# Tuning a nanobody against a DUF4156 protein

The target is a DUF4156 domain-containing protein from a Burkholderiaceae bacterium.

Target sequence: MKKPTKLLLGLMCATPLVASAVTHYTVAHTRIHGQDVIIFPVSGKMKAVPSSDKEALVRGLTRCANSAGLSGRAVIAWPNHNGTVGAYGPKKVIPHFETINMNWVTQRVNKKLACD

Starting nanobody, numbered sequentially rather than by an antibody scheme: QVQLQESGGGLVQAGESLRLSCAASGGTLIIAVMGWFRQAPGKEREFVASINLDSGRTYAMDFVKGRFTISRDNSKNTLYLQMNSLKPEDTAVYYCAASNDYDRIRSAEWVAYWGQGTQVTVSS

The two are predicted to dock like this:
Amino acid sequence: MKKPTKLLLGLMCATPLVASAVTHYTVAHTRIHGQDVIIFPVSGKMKAVPSSDKEALVRGLTRCANSAGLSGRAVIAWPNHNGTVGAYGPKKVIPHFETINMNWVTQRVNKKLACD
Amino acid sequence: QVQLQESGGGLVQAGESLRLSCAASGGTLIIAVMGWFRQAPGKEREFVASINLDSGRTYAMDFVKGRFTISRDNSKNTLYLQMNSLKPEDTAVYYCAASNDYDRIRSAEWVAYWGQGTQVTVSS
């Protein structure tokens, strides 16, 4: 099986406008409290993003990860100024993020994704 | 969509200085770290320096420590590399790099975004 996530189109006249729609991530695919998750570390600027926008992002990231063969649900995780971790994703796993720092996440990064 | 555009490369004599710039557009909520790599003729890309965009903490490899300084302009999403006391062995294509993961910027394999590169040539 080849890389499951692709650009919208094949490879015709490679114009930057289609190729530039792909967003690349490094992610931690792991299991927390019996649930598979795909953790996306992101900028601390994410803290100020409205919850509805975080929800839409997490839904899209989940679809992308699942299309790439990674089971589970997406979690976005960001560093707070005080060294704690903010997170948005399935409620079952969120309490775990209250007990870690970003080092825990970055040490578990193990996959690369390309998302449309 | 994240795009990285380098500028500031050129030809200089040993001992001189150059300042490289990298303008980042898109992805400000995703990109958490930026850095510089270089690739000398016949060699693999090697990591030079990085800056954590949330904390401002920097890291540079020993071979450039004290000579190169990485910094940023928060208001413009621009990354800089100030290169002082340049040596012929600093001759390389310099690449701007970015990632959503702070620790995985130092290995070329894990870099999420690359610029197109800017040539730096240091003559004796």

All structures and binding effects here are computed, not measured, and may be mistaken.

## 1. N100K

Problem: The binder's N100, in CDR3, rests against target Y25 and hydrogen-bonds to the T26 side chain and the backbones of T26 and P41. Is predicted binding stronger or weaker with N100K?

Solution: Much weaker. The variant has no reliable bound pose, probably because lysine cannot both donate and accept hydrogen bonds as asparagine's amide does. The starting nanobody remains the working design.

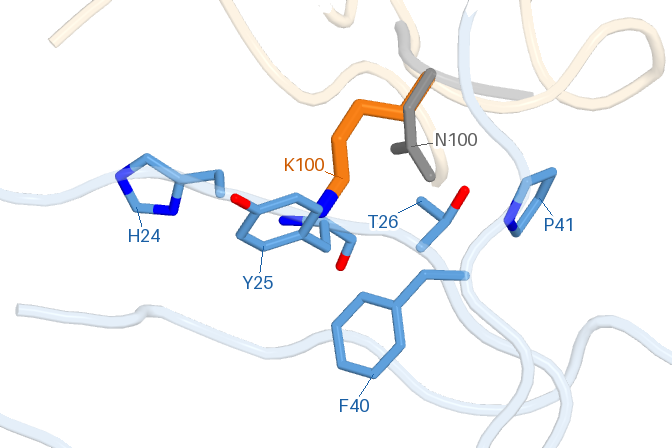
N100K laid onto the earlier pose, with the old side chain gray, the new one orange and target residues, including Y25, T26 and P41, blue. In every panel, a dashed line is a polar contact in that particular model; the text goes by what most predictions agree on, which may be fewer bonds.

## 2. N100R

Problem: N100R puts arginine in the same spot beside target Y25, T26 and P41. Which is expected to bind more tightly, this variant or the working design?

Solution: The working design, by far. Again no convincing complex emerges. Arginine has hydrogen-bond donors to spare, but its length and charge probably suit a site so close to the target backbone poorly.

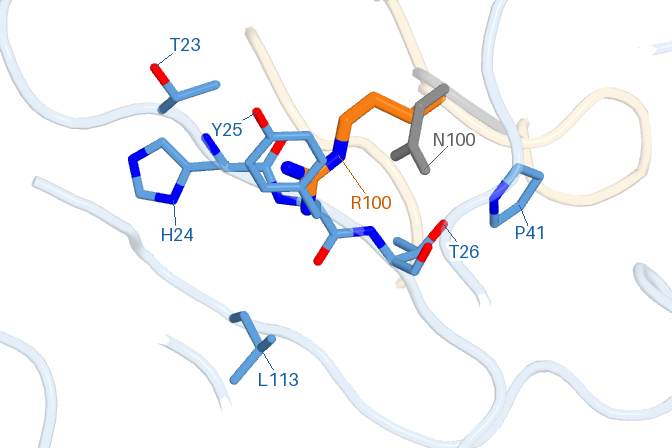
N100R laid onto the earlier pose, near target Y25, T26 and P41.

## 3. A108P

Problem: The binder's A108, in CDR3, makes no lasting contact with the target. Where does A108P stand against the working design in predicted binding?

Solution: Ahead, so A108P is carried forward. Proline makes no lasting contact either, so contacts do not explain the gain. Its ring restricts the backbone and may steady the loop in a useful shape.

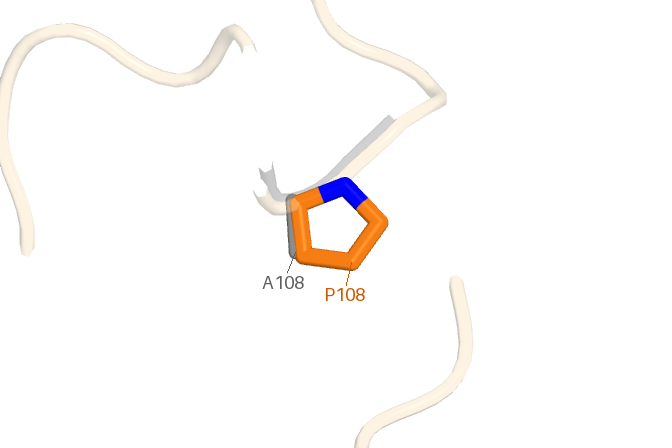
A108P, with no target residue close enough to be drawn.

## 4. N100Q

Problem: N100Q lengthens by one carbon the binder side chain that bonds to target T26 and P41. Is this variant predicted to be a poorer binder than the working design?

Solution: Yes, far poorer, and N100 stays. The amide is preserved, yet the binder cannot be placed with confidence. Together with lysine and arginine, this suggests that the site depends on asparagine's short reach.

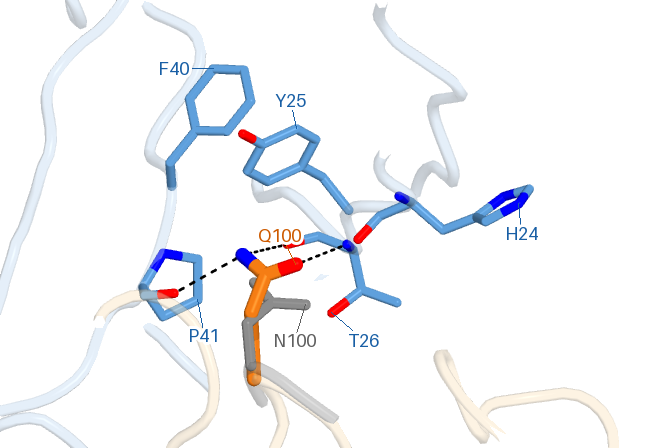
N100Q with target H24, Y25, T26, F40 and P41.

## 5. A112L

Problem: The binder's A112, in CDR3, sits against target H24. Does A112L make modelled binding stronger or weaker?

Solution: Much stronger, and A112L joins A108P in the working design. Leucine lies along target H24, Y25 and T26, probably burying strand surface that alanine cannot reach. Elsewhere, binder L29 picks up target M46, while binder D103 stops packing against target T106.

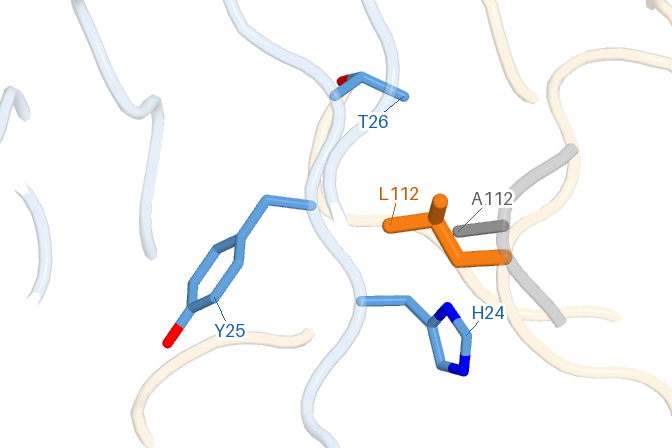
A112L with target H24, Y25 and T26.

## 6. V111G

Problem: V111G removes a CDR3 side chain that only grazes target K112. Which has the tighter predicted binding, the variant or the working design?

Solution: The working design, by a wide margin. Glycine has no persistent target contact, and binder L29 loses target M46. These small changes hardly explain the drop. Valine may support the loop's shape, which flexible glycine would loosen.

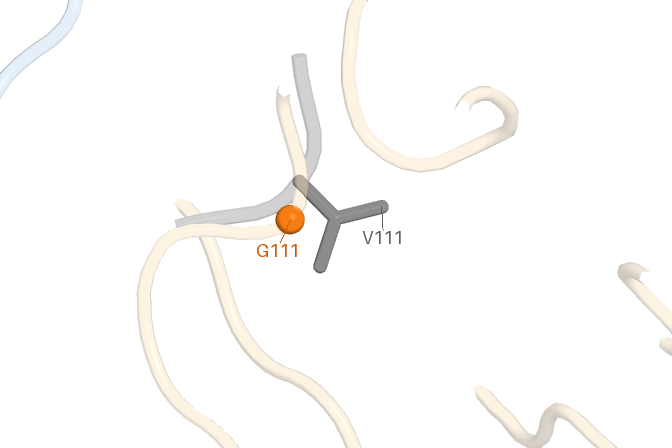
V111G, with no target residue near enough to show.

## 7. T28I

Problem: The binder's T28, in CDR1, hydrogen-bonds through its backbone to target S43. Where do the predictions place T28I relative to the working design?

Solution: About level, and the mutation is not kept. Isoleucine leans on target K45, while the bond to S43 disappears. The new packing may roughly repay the lost bond.

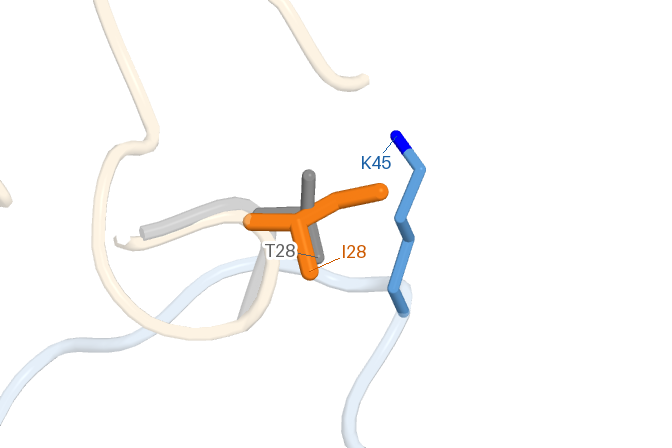
T28I with target K45.

## 8. Y113H

Problem: The binder's Y113, in CDR3, packs against target H24 and hydrogen-bonds to its backbone. Is Y113H expected to bind more poorly than the working design?

Solution: Yes, much more poorly, so tyrosine stays. Histidine still touches H24 but lacks the backbone bond, and binder D101 loses its packing with target T106. The shorter side chain probably cannot reach where tyrosine's hydroxyl does.

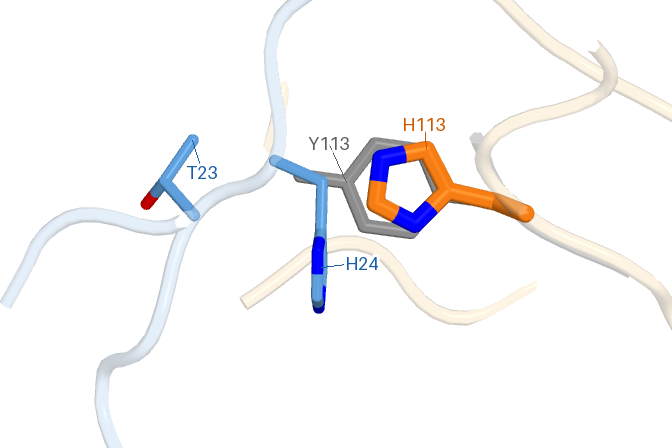
Y113H with target T23 and H24.

## 9. D54W

Problem: The binder's D54, in CDR2, hydrogen-bonds to the backbone of target G44 and touches P79. Which word fits the predicted binding of D54W, stronger or weaker?

Solution: Weaker, by a lot, so D54 remains. Tryptophan spreads across target G44, K45, P79 and H81 and bonds to the P79 backbone. However, the G44 bond goes, as does binder D101's contact with target T106. A small polar group seems to be worth more here than broad coverage.

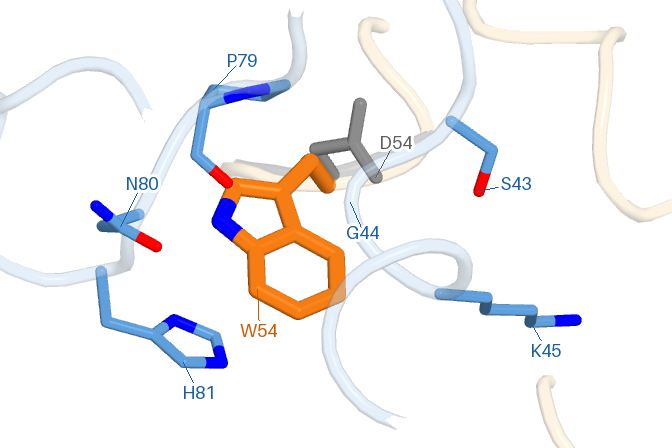
D54W with target residues including G44, K45, P79 and H81.

## 10. Y113F

Problem: Y113F keeps the binder ring that lies against target H24 and removes the hydroxyl that bonds to its backbone. Which is modelled to bind more tightly, the variant or the working design?

Solution: The working design, by a long way. The variant finds no dependable pose. Since only the hydroxyl differs, its hydrogen bond is likely an important anchor.

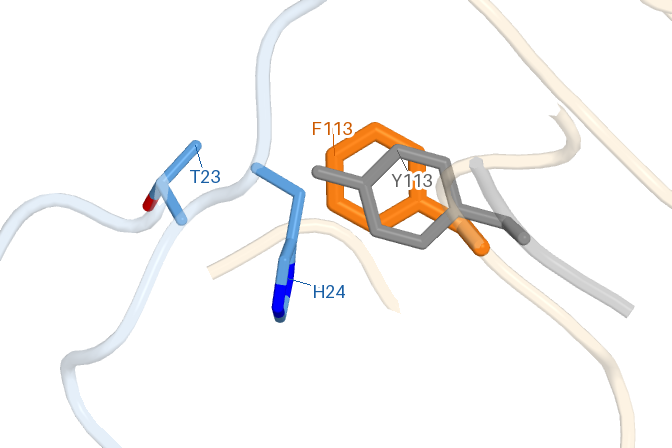
Y113F with target T23 and H24.

## 11. W110Q

Problem: The binder's W110, in CDR3, nestles against target T26, V109, N110, K111 and K112. Where does W110Q stand in computed binding relative to the working design?

Solution: Far behind, and W110 is retained. Glutamine keeps no stable contact. Binder L112 picks up target K112, but binder L29 loses M46, and binder D103 and R104 lose their bonds to T106 and V109. Tryptophan's broad ring probably both covers the target strands and positions its own neighbours.

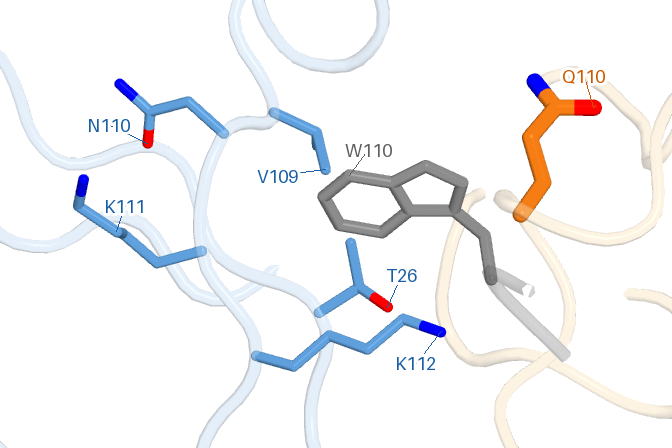
W110Q with target T26, V109, N110, K111 and K112.

## 12. R104I

Problem: The binder's R104, in CDR3, touches target V109 and hydrogen-bonds to its backbone. Is R104I a poorer predicted binder than the working design?

Solution: Yes, poorer, so it is set aside. Isoleucine still packs against V109, but its side chain cannot hydrogen-bond, which likely accounts for the loss. A bond to target T106 also shifts from binder D103 to D101.

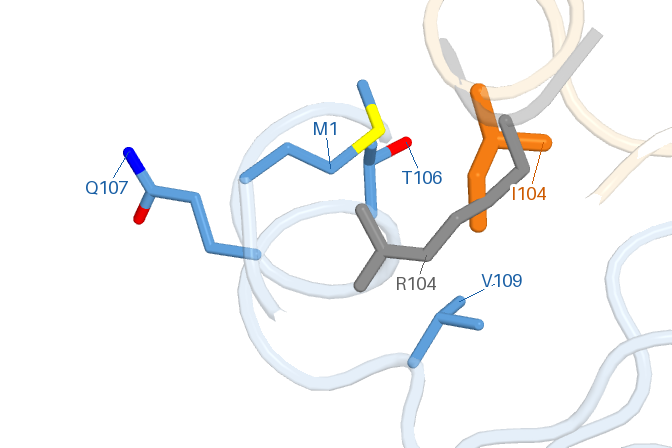
R104I with target residues including T106, Q107 and V109.

## 13. D101N

Problem: The binder's D101, in CDR3, lies against target T106 and V109. D101N swaps its carboxylate for a neutral amide of similar size. Is predicted binding stronger or weaker?

Solution: Stronger, and D101N enters the working design. Asparagine keeps those contacts, adds target T26 and hydrogen-bonds to the T106 backbone. Binder N100 now packs against T26, while binder D103 regains its T106 packing and bonds to the backbone of target Q107. The likely advantage is that an amide can donate a hydrogen bond to a backbone carbonyl, which a carboxylate cannot.

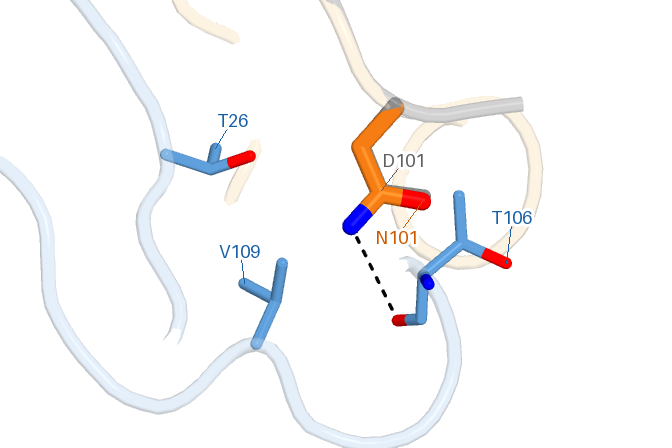
D101N with target T26, T106 and V109.

## 14. Y113R

Problem: Y113R puts a long, charged side chain where the binder's tyrosine touches and bonds to target H24. Which do the predictions favor for binding, the variant or the working design?

Solution: The working design, strongly. Arginine makes no sustained contact, and binder N100 loses its packing with target Y25 and T26. Read alongside histidine and phenylalanine, this suggests that the site needs a hydroxyl held in place by a rigid ring.

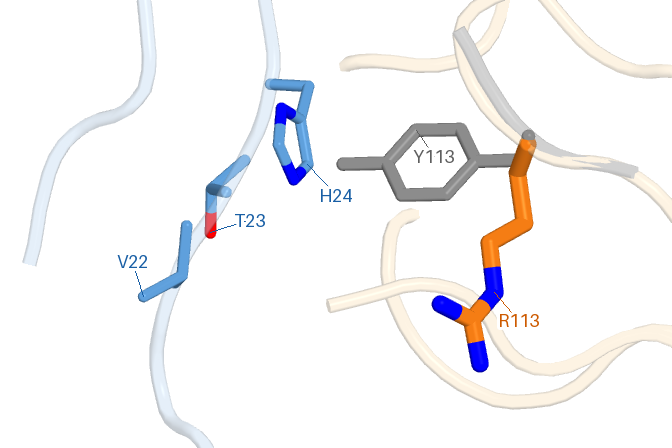
Y113R with target V22, T23 and H24.

## 15. R104F

Problem: In the working design, binder R104 still hydrogen-bonds to the backbone of target V109. Where does R104F stand in expected binding?

Solution: Behind the working design, so arginine stays. Phenylalanine finds no consistent target contact. Like isoleucine, it has no side-chain donor, which again points to the backbone bond as arginine's contribution.

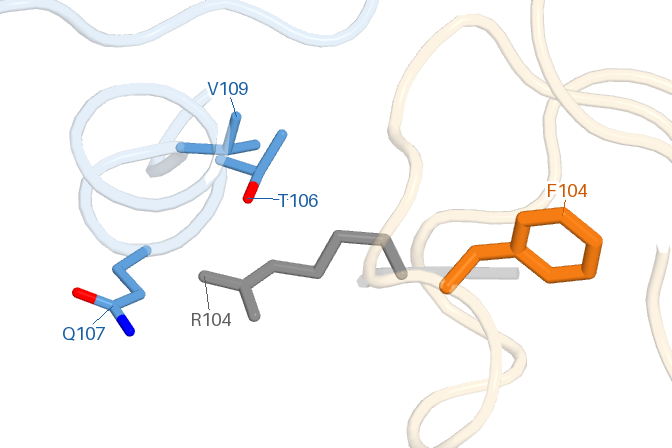
R104F with target T106, Q107 and V109.

## 16. Y102L

Problem: The binder's Y102, in CDR3, hydrogen-bonds to N103 in a target helix. Is Y102L predicted to bind more poorly than the working design?

Solution: Yes, far more poorly, and Y102 is kept. Leucine merely brushes target T106, and binder N100 loses its packing with target Y25. Both the missing hydroxyl and the missing ring may matter, and this variant cannot separate them.

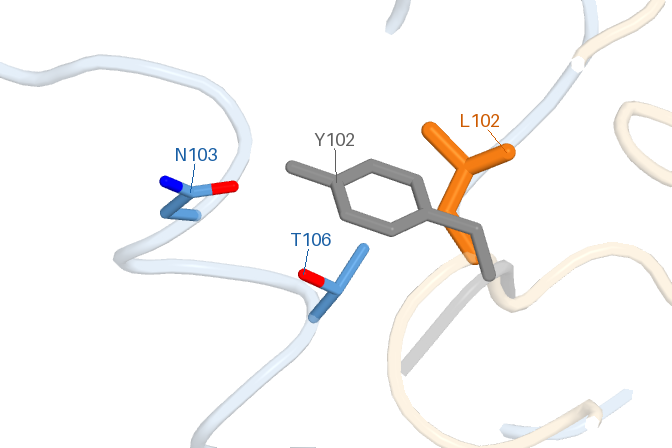
Y102L with target N103 and T106.

## What this target wants from a binder

The best design is A108P/A112L/D101N. It is predicted to bind far better than the starting nanobody, with a confidently modelled interface.

Its sequence: QVQLQESGGGLVQAGESLRLSCAASGGTLIIAVMGWFRQAPGKEREFVASINLDSGRTYAMDFVKGRFTISRDNSKNTLYLQMNSLKPEDTAVYYCAASNNYDRIRSPEWVLYWGQGTQVTVSS

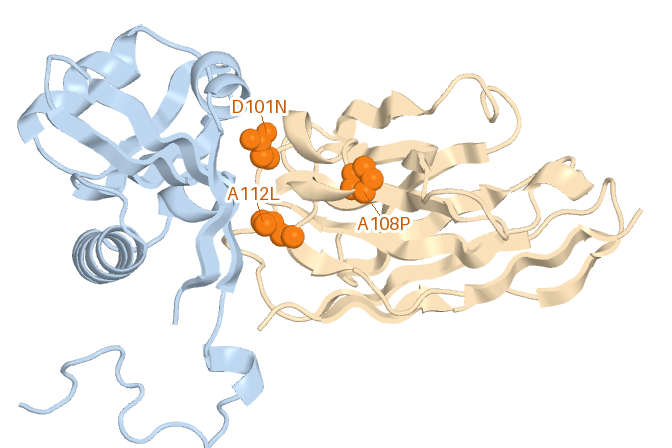
The final complex, with the target pale blue, the binder pale orange and the side chains of A108P/A112L/D101N as orange spheres.

The predictions favor a CDR3 whose side chains hydrogen-bond precisely to the target's backbone. That means a short amide at binder position 100 for target T26 and P41, another at 101 for T106, arginine at 104 for V109, and tyrosine at 113 for H24. They also favor keeping binder Y102, which bonds to target N103, and the small, polar D54 of CDR2, which bonds to the backbone of target G44.

Around these bonds, the models prefer large nonpolar surfaces on the target's strands: binder W110 against T26 and V109 through K112, and binder L112 along H24 through T26. Proline at 108 and valine at 111 are favored despite little or no contact, perhaps because they shape the loop. Binder Q1, L29 and I30 also meet the target, but their preferences are untested.

The predictions argue against lengthening N100, replacing either tyrosine, shrinking W110, putting glycine at 111 or making position 104 hydrophobic. Extra hydrophobic bulk helps at 112, where it sacrifices no hydrogen bond. Where it displaces one, modelled binding is about the same, as with T28I, or much weaker, as with D54W.